Q: What surface of the target does the binder cover?

A: The target is a GNAT family acetyltransferase from Eubacteriales. The binder, an antibody Fv, covers helix, loop and strand near its N-terminus, plus a loop and helix further along. Structures and binding changes here all come from prediction, with nothing measured experimentally.

Q: Here is the target: MLERMQLFPLNFYKKAKFNGSMGKMNYRLAKEEKKTDEENSETILVGSIWEGPFIYDKIPQEKITKREFPFAEEGICQAMDWFNEEGEKMNREV

And the starting binder, numbered sequentially along each chain: VH: QVHLEESGGGLVKPGGSLRLSCVASGFTFDYYDMSWIRQAPGKGLEWLSYINNEGDSISNADSMKGRFTISRDNARSSLYLQVHSLRVEDTAVYYCARLNQLNPQNFGILDHWGQGTLVTVSS VL: QSALTQPPSASGTPGQRVTISCSGSSSNFGRSGVHWYQQLPGTAPKLLIYSNNKRPSGVPDRFSGSRSGTSASLAISGLRSEDEADYYCAAVDLDEVIGVFGTGTKVTVL

Predicted starting complex, target first:
Amino acid sequence: MLERMQLFPLNFYKKAKFNGSMGKMNYRLAKEEKKTDEENSETILVGSIWEGPFIYDKIPQEKITKREFPFAEEGICQAMDWFNEEGEKMNREV
Amino acid sequence: QVHLEESGGGLVKPGGSLRLSCVASGFTFDYYDMSWIRQAPGKGLEWLSYINNEGDSISNADSMKGRFTISRDNARSSLYLQVHSLRVEDTAVYYCARLNQLNPQNFGILDHWGQGTLVTVSS
Amino acid sequence: QSALTQPPSASGTPGQRVTISCSGSSSNFGRSGVHWYQQLPGTAPKLLIYSNNKRPSGVPDRFSGSRSGTSASLAISGLRSEDEADYYCAAVDLDEVIGVFGTGTKVTVL
């Protein structure tokens, strides 16, 4: 199970990305800019999860499950909870 | 076994440029974050830059912004440091090093180092 | 980023215990822990201690590390002539995503 200290401070995600793992599950948490209309965008956190030995750039996109979170401390906590829920499900498959 | 080999150092005049290379073997290169570190003669270690495993996240020490550019080519298992506008104080051995990529508690562990490549900046 | 502070030197006789301090600020000492590197004369540094107190395979148990707040310590017990080297602590500022080394300590075996 991930704890909050096993994810990075919000300021880390302003300039960096991190891929980690929890058993069989790989995860990525990264900042993205999401267009809200032609002139505006919103900064969000995107969590990504996938199984297997391949890194994010090498795995077919259809095998990656993604979810959006607010770019804030609460978004990191929501991503952590999601990673833990999905990681537990994936790791129960023997 | 894990091996990192730097190259591209040499003698260069102030204002010059070099491209340093680090070739990796013995591990799956694109699973690991990488860094460059330098050491001036008789001085301590200085952490210069960081690049994540996929090459889409880069951080540089403030003293290097605008002059040095880190990059990687995962297909060739290679890490690069492009150095510009070199000064005498940039004279150092330049090391590449592999970061252990487990979690934030283990972040920043330089678990394998190359032998270094010497850059000498002199008139 | 300020370097972590270490004494410039430490010394002992064979068999004695030598300790090396490493001091940082709360901004230098992030969540990543404190790591230690040994640099033998004329060689590249190598990892000696990671995550405050853990030893990689192949590092003798006479090397040990500890951390309290913004201070860390490396201890070498049973000092041997081959321990004569430079020792560096390191930490990462997780907000700025950059590492910082200590100023280095030269250990001399008398």
């Amino acid at each position: 199970m991930l704890e909050r200290m096993q994810l990075f401070p919000l300021n880390f995600y302003k300039k960096a990305k991190f891929n980690g793992s929890m058993g069989k599950m790989n995860y990525r948490l990264a900042k993205e800019e999401k267009k809200t209309d032609e002139e505006n965008s919103e900064t969000i956190l995107v969590g990504s999860i996938w199984e297997g030995p391949f890194i994010y750039d090498k795995i077919p996109q259809e095998k990656i499950t993604k979810r959006e979170f607010p770019f804030a401390e609460e978004g990191i906590c929501q991503a952590m909870d999601w990673f833990n829920e999905e990681g537990e499900k994936m790791n129960r498959e023997v | 076994q894990v091996h990192l080999e730097e190259s591209g150092g040499g003698l260069v005049k102030p204002g010059g440029s070099l491209r340093l290379s680090c070739v990796a073997s013995g591990f799956t290169f694109d699973y690991y974050d990488m860094s460059w570190i330098r050491q001036a003669p008789g001085k301590g270690l200085e952490w210069l830059s960081y690049i994540n495993n996929e090459g889409d996240s880069i951080s540089n020490a403030d003293s290097m912004k605008g002059r040095f550019t880190i990059s990687r080519d995962n297909a060739r298992s290679s890490l690069y440091l492009q150095v510009h506008s070199l000064r005498v104080e940039d004279t150092a051995v330049y090391y590449c090093a592999r970061l252990n990529q487990l979690n934030p508690q283990n972040f920043g562990i330089l678990d394998h180092w190359g032998q270094g490549t010497l850059v000498t900046v002199s008139s | 980023q300020s370097a972590l502070t270490q004494p410039p030197s430490a010394s002992g006789t064979p068999g004695q215990r030598v300790t090396i301090s490493c001091s940082g600020s709360s901004s230098n000492f992030g969540r990543s822990g404190v790591h230690w590197y040994q640099q033998l004369p004329g060689t590249a540094p190598k990892l000696l201690i990671y995550s405050n107190n853990k030893r990689p395979s192949g590092v003798p148990d006479r090397f040990s590390g500890s951390r309290s707040g913004t201070s860390a310590s490396l201890a070498i017990s049973g000092l041997r002539s081959e321990d004569e080297a430079d020792y560096y602590c390191a930490a990462v500022d997780l907000d700025e995503v950059i590492g910082v080394f200590g100023t280095g300590t030269k250990v001399t075996v008398l």

Where do they meet?

A: Heavy CDR3 and the light chain surround the target's Phe8 and Phe12. Heavy CDR1 and CDR2 reach its Lys17, Arg28 and Ile55.

Q: What happens with heavy L99G and Q105W?

A: Computed binding rises sharply, making this mutant the current lead. Heavy position 105 trades packing and a backbone hydrogen bond at target Met5 for tryptophan packing on Gln6. Target Asn19 switches hydrogen-bond partners from heavy Glu54 to Asn53, and Glu54 loses its salt bridge to target Arg28. Heavy position 99 has no steady contact either way; glycine might let the loop settle, but neither mutation is isolated.

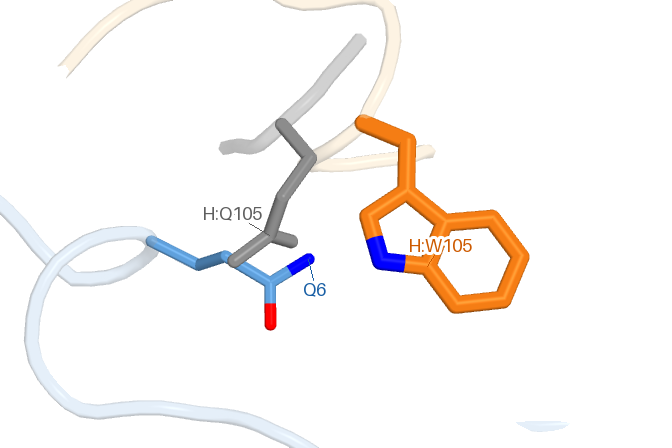
Heavy Q105W beside target Gln6, with the old side chain gray, the new orange and target residues blue. These views use one predicted model apiece and draw its polar contacts as dashes; the text goes by what most predictions agree on, which may be fewer bonds.

Q: And heavy S57T with light D95E?

A: Computed binding goes down. Heavy Thr57 still touches target Ala16 but loses serine's packing and backbone hydrogen bond at Lys17. Light Glu95 gains a hydrogen bond to target Asn11, yet the pose shifts and bonds to Pro53 and Asn19 disappear.

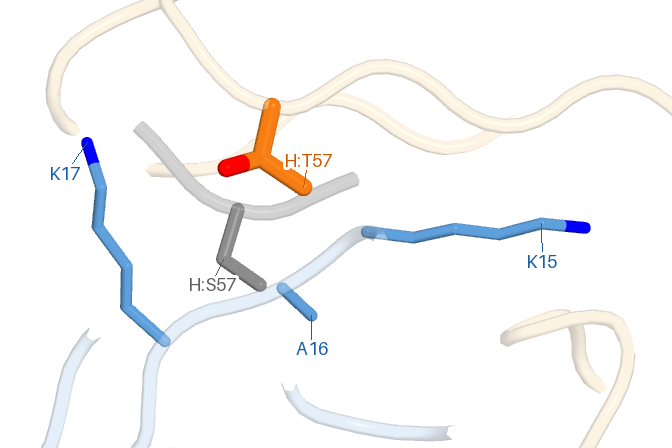
Heavy S57T with target Lys15, Ala16 and Lys17.

Q: What about heavy S57G and W105Y with light L94I?

A: Computed binding falls steeply, with no reliable pose to explain it. Glycine removes the hydroxyl near target Lys17, tyrosine shrinks the ring that lay on Gln6, and isoleucine reshapes the side chain that covered Phe8 and Pro9.

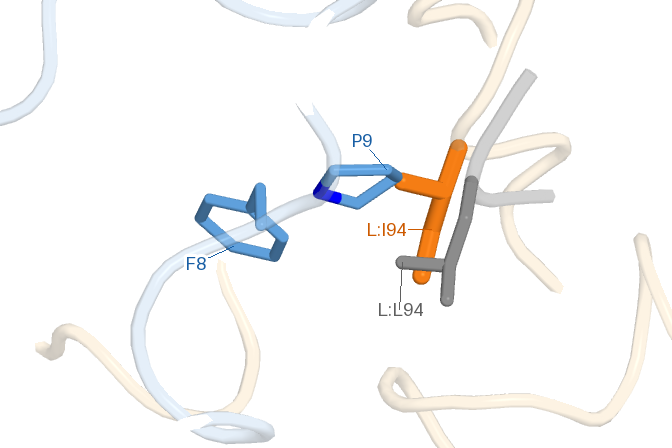
Light L94I with target Phe8 and Pro9.

Q: How do heavy L102D and F107Y fare?

A: There is a large drop in computed binding. Heavy Leu102 packs on target Asn19 and Gly20 and bonds backbone to backbone with Ser21; aspartate keeps none of this. Heavy Tyr107 still packs on target Phe8 and Phe12, so the lost strand contact is the likelier cause.

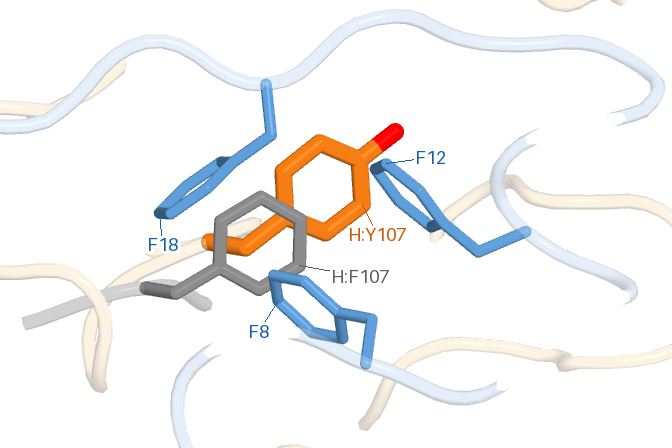
Heavy F107Y with target Phe8, Phe12 and Phe18.

Q: And heavy Y31V with E54L?

A: Computed binding drops a long way, and the docking becomes uncertain. In the current lead, heavy Tyr31 hydrogen-bonds to the target backbone at Pro53, and heavy Glu54 at Tyr56 and Asp57. Purely hydrocarbon side chains cannot form such bonds.

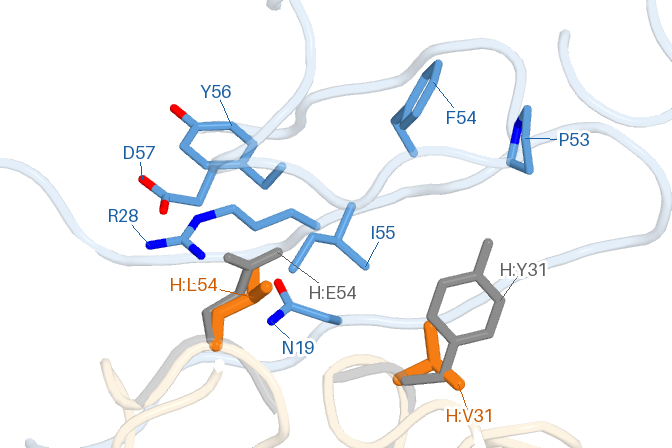
Heavy Y31V and E54L overlaid on the earlier pose, near target Pro53, Ile55, Tyr56 and Asp57.

Q: What do heavy P104V and W105P do?

A: They lower computed binding. Heavy Pro104 rests on target Gln6 and Phe18, whereas valine makes no lasting contact. The new heavy Pro105 takes over both partners, but moving the proline may distort the loop, and light Glu96 loses its salt bridge to target Lys15.

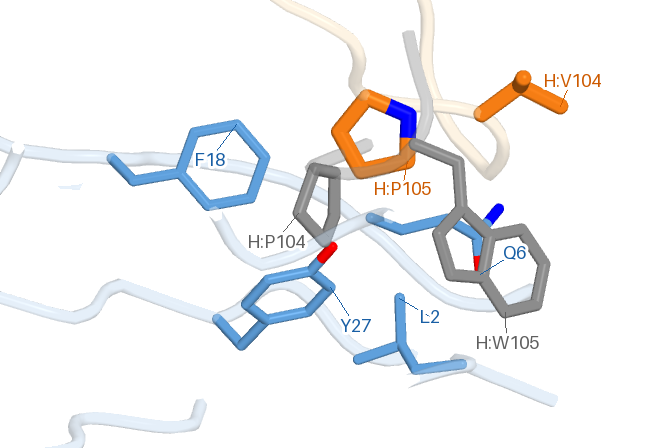
Heavy P104V and W105P with target Gln6 and Phe18.

Q: What about heavy N52W, S57V and F107L?

A: Computed binding is far lower, and no dependable pose emerges. Heavy Asn52 only grazes target Lys17 and Asn19, but tryptophan may not fit there. Valine lacks serine's hydroxyl, and leucine removes the ring that met target Phe8 and Phe12.

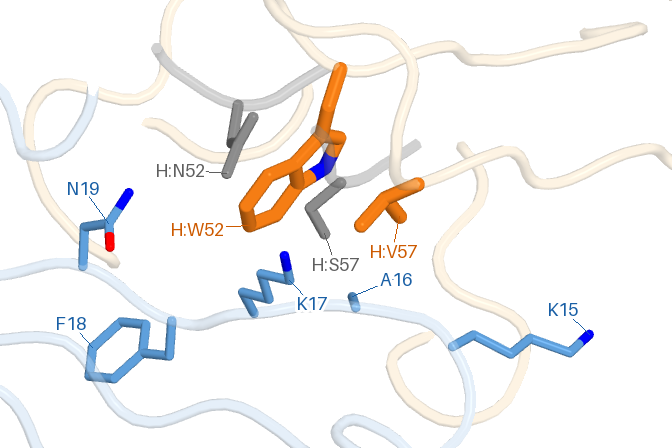
Heavy N52W and S57V near target Ala16, Lys17 and Asn19.

Q: And heavy D56L with F107L?

A: Down goes computed binding, by a wide margin, leaving the pose unresolved. Leucine cannot replace heavy Asp56's salt bridge to target Arg28, and the aromatic contact with Phe8 and Phe12 is also removed. Either loss could matter.

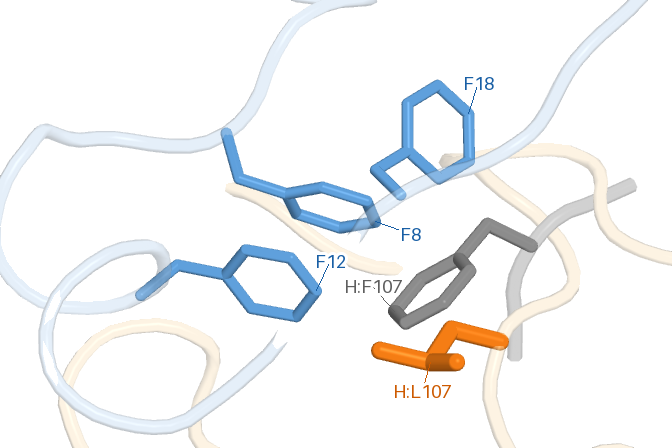
Heavy F107L with target Phe8, Phe12 and Phe18.

Q: How about heavy E54L with L102T?

A: Computed binding declines. Heavy Leu54 packs along target Ile55 to Asp57 and removes a negative charge near Asp57, but forfeits the backbone hydrogen bonds. Heavy Thr102 leaves target Asn19 to Ser21 and just brushes Phe18. Relieving the repulsion apparently does not offset these losses.

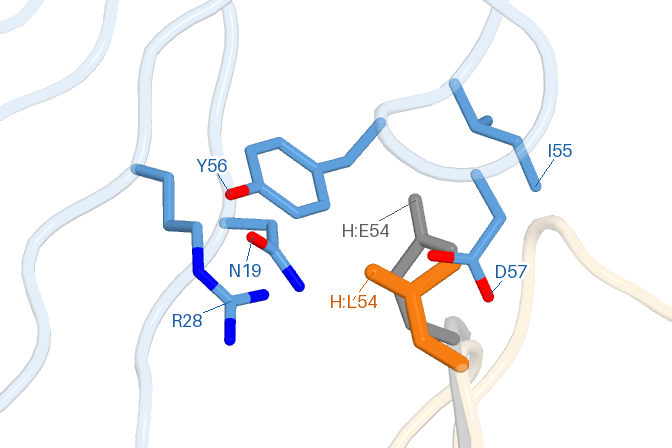
Heavy E54L with target Ile55, Tyr56 and Asp57.

Q: What comes of heavy N52R and P104I?

A: A steep fall in computed binding, without a trustworthy pose. Arginine brings bulk and positive charge near target Lys17, while isoleucine replaces the rigid ring that sat on Gln6 and Phe18. Both are plausible causes.

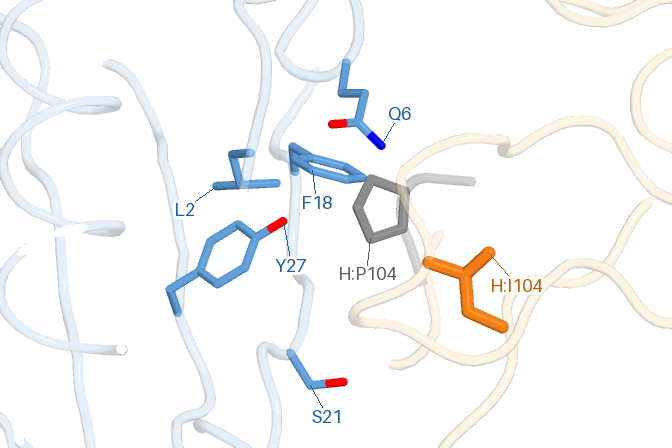
Heavy P104I overlaid on the earlier pose, near target Gln6 and Phe18.

Q: And heavy L102K with light V97T?

A: Computed binding slips below that of the current lead. Heavy Lys102 keeps target Gly20 but loses Asn19 and Ser21. The more polar light Thr97 keeps target Phe12 but loses Lys15 and Ala16, and heavy Phe107 lifts off Phe12. Both sites seem to suit nonpolar side chains.

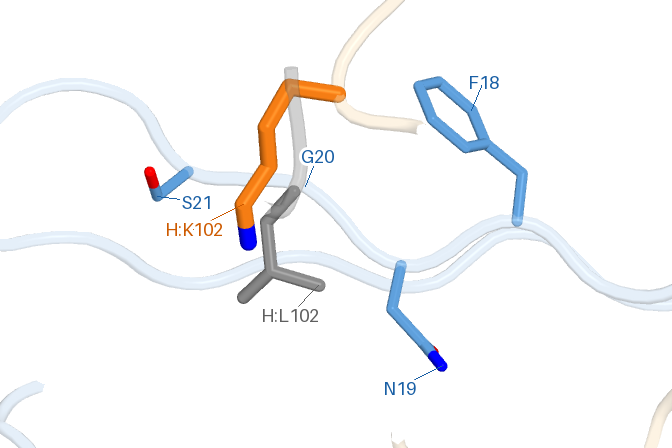
Heavy L102K with target Asn19, Gly20 and Ser21.

Q: What about heavy N53A with light E96G?

A: Computed binding decreases greatly, and the binder cannot be placed with confidence. The mutations remove the amide that bonds to target Asn19 and the carboxylate that pairs with Lys15, probably weakening two separate anchors.

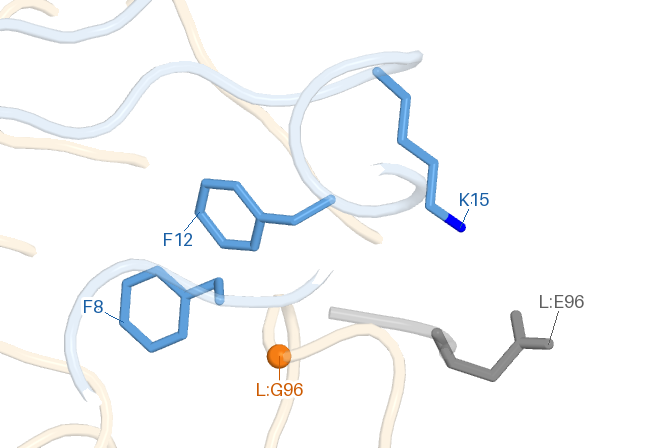
Light E96G overlaid on the earlier pose, near target Phe12 and Lys15.

Q: And heavy F107L with light L94I?

A: This mutant suffers a large loss of computed binding and has no convincing pose. Both original residues pack on target Phe8, suggesting that shape matters there as well as hydrophobicity.

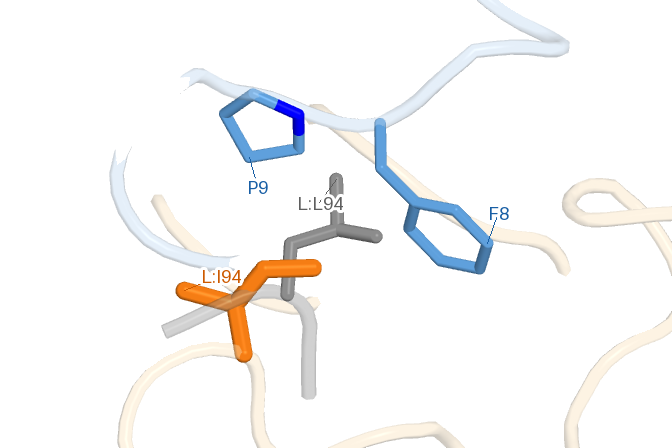
Light L94I with target Phe8 and Pro9.

Q: What happens with heavy D30W, Y31F and D56W?

A: Computed binding plunges, and the pose is unclear. The aspartates form salt bridges with target Lys58 and Arg28, and the tyrosine bonds to the Pro53 backbone. The replacements offer neither negative charge nor a hydroxyl.

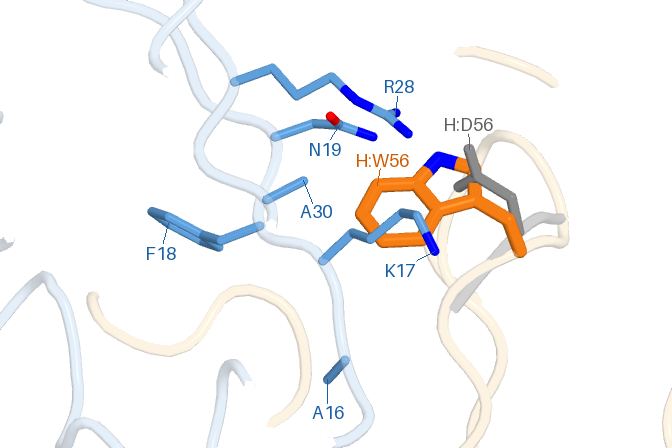
Heavy D56W overlaid on the earlier pose, near target Lys17 and Arg28.

Q: How does heavy S57G do with light L94F?

A: Computed binding ends up much lower. Light Phe94 still packs on target Phe8 and Pro9, but heavy Gly57 lets go of Ala16 and Lys17. The binder shifts, losing its bonds to target Pro53 and Asn19. The earlier S57T mutant shifts similarly, hinting that serine helps hold the pose.

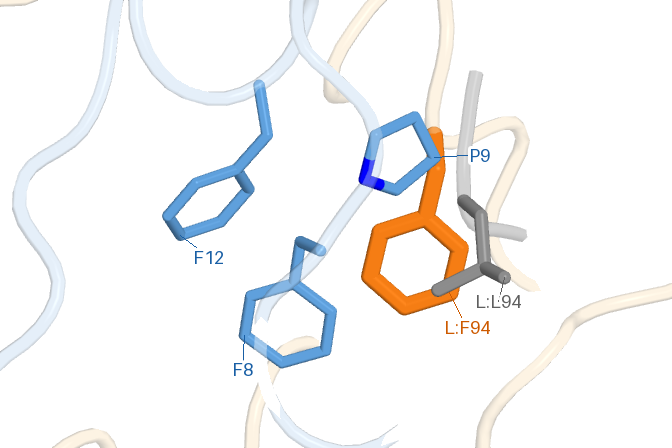
Light L94F with target Phe8, Pro9 and Phe12.

Q: And heavy D30E with D56T?

A: Computed binding goes down heavily, with no reliable pose. Glutamate preserves the charge facing target Lys58 but lengthens its reach, while threonine cannot form the salt bridge to Arg28. The latter looks more disruptive, though that is an inference.

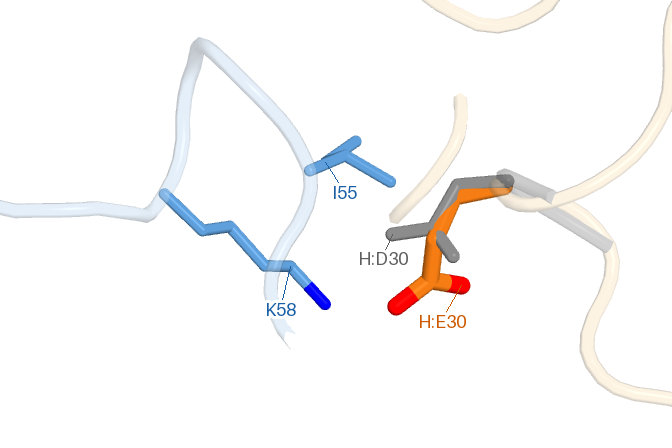
Heavy D30E overlaid on the earlier pose, near target Ile55 and Lys58.

Q: What about light G30D and R31Y?

A: Computed binding goes up, and both mutations join the current lead. Light Arg31 only skims target Met5, whereas tyrosine packs on Met5, Phe8 and Pro9, a nonpolar patch suited to a ring. Light Asp30 makes faint contact with Met5, where glycine had none. The added packing may outweigh a lost salt bridge between heavy Asp30 and target Lys58.

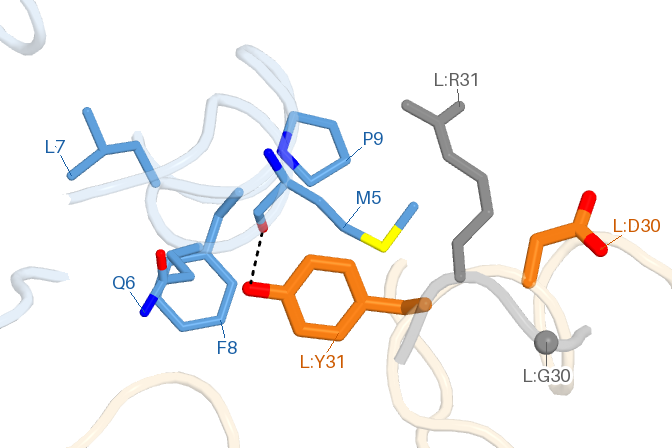
Light G30D and R31Y with target Met5, Phe8 and Pro9.

Q: And heavy W105D with light Y31R and E96D?

A: Computed binding climbs, so this mutant becomes the current lead. Heavy Asp105 hydrogen-bonds to target Gln6, replacing tryptophan's packing on Glu3 and Gln6. Light Asp96 keeps the Lys15 salt bridge, and light Asp95 now packs on target Asn11. The restored light Arg31 retains only Pro9 packing and sits near the like-charged target Arg4, so the contacts explain the gain only partly.

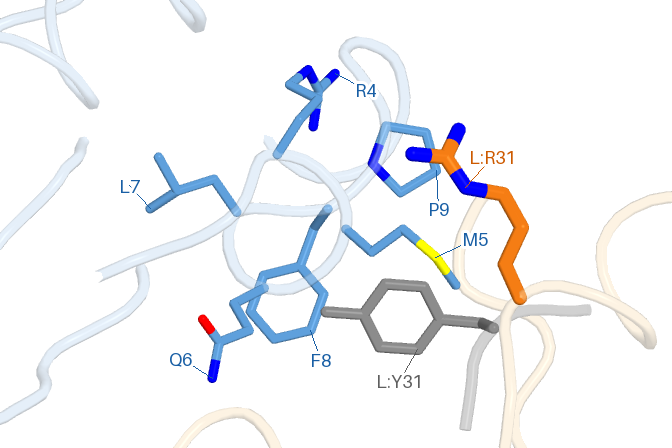
Light Y31R with target Arg4, Met5, Phe8 and Pro9.

Q: Which design is best overall?

A: That last mutant, carrying heavy L99G and Q105D with light G30D and E96D. Its computed binding is far above the start, and its predicted interface is confident.

Its sequence is: VH: QVHLEESGGGLVKPGGSLRLSCVASGFTFDYYDMSWIRQAPGKGLEWLSYINNEGDSISNADSMKGRFTISRDNARSSLYLQVHSLRVEDTAVYYCARGNQLNPDNFGILDHWGQGTLVTVSS VL: QSALTQPPSASGTPGQRVTISCSGSSSNFDRSGVHWYQQLPGTAPKLLIYSNNKRPSGVPDRFSGSRSGTSASLAISGLRSEDEADYYCAAVDLDDVIGVFGTGTKVTVL

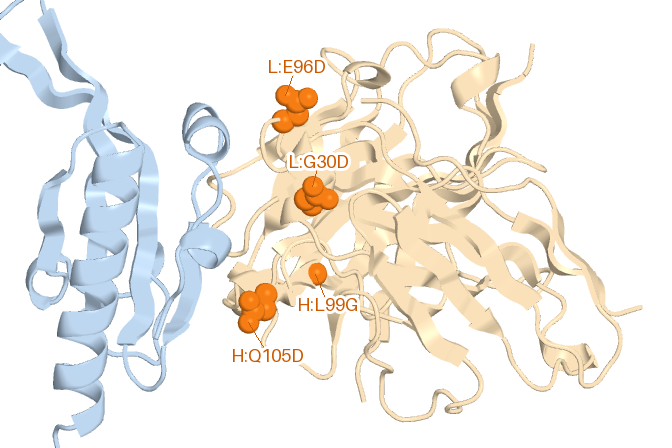
The final complex, with the target pale blue, the binder pale orange and side chains changed from the start as orange spheres.

Q: What does this target want from a binder?

A: The predictions favor a nonpolar core: heavy Phe107 and Pro104 with light Leu94 and Val97 over target Phe8, Pro9, Phe12 and Phe18, and heavy Leu102 along the strand from Asn19 to Ser21. Around it, they favor acids at heavy 30, heavy 56 and light 96, facing target Lys58, Arg28 and Lys15, and hydrogen bonds from heavy Tyr31, Asn53, Glu54 and Ser57. Heavy 105 and light 31 accept both aromatic and charged residues.

The predictions disfavor stripping those polar groups, reshaping the core, making heavy 102 polar or crowding heavy 52. Because the mutations always come in combinations, each single-position preference remains an inference.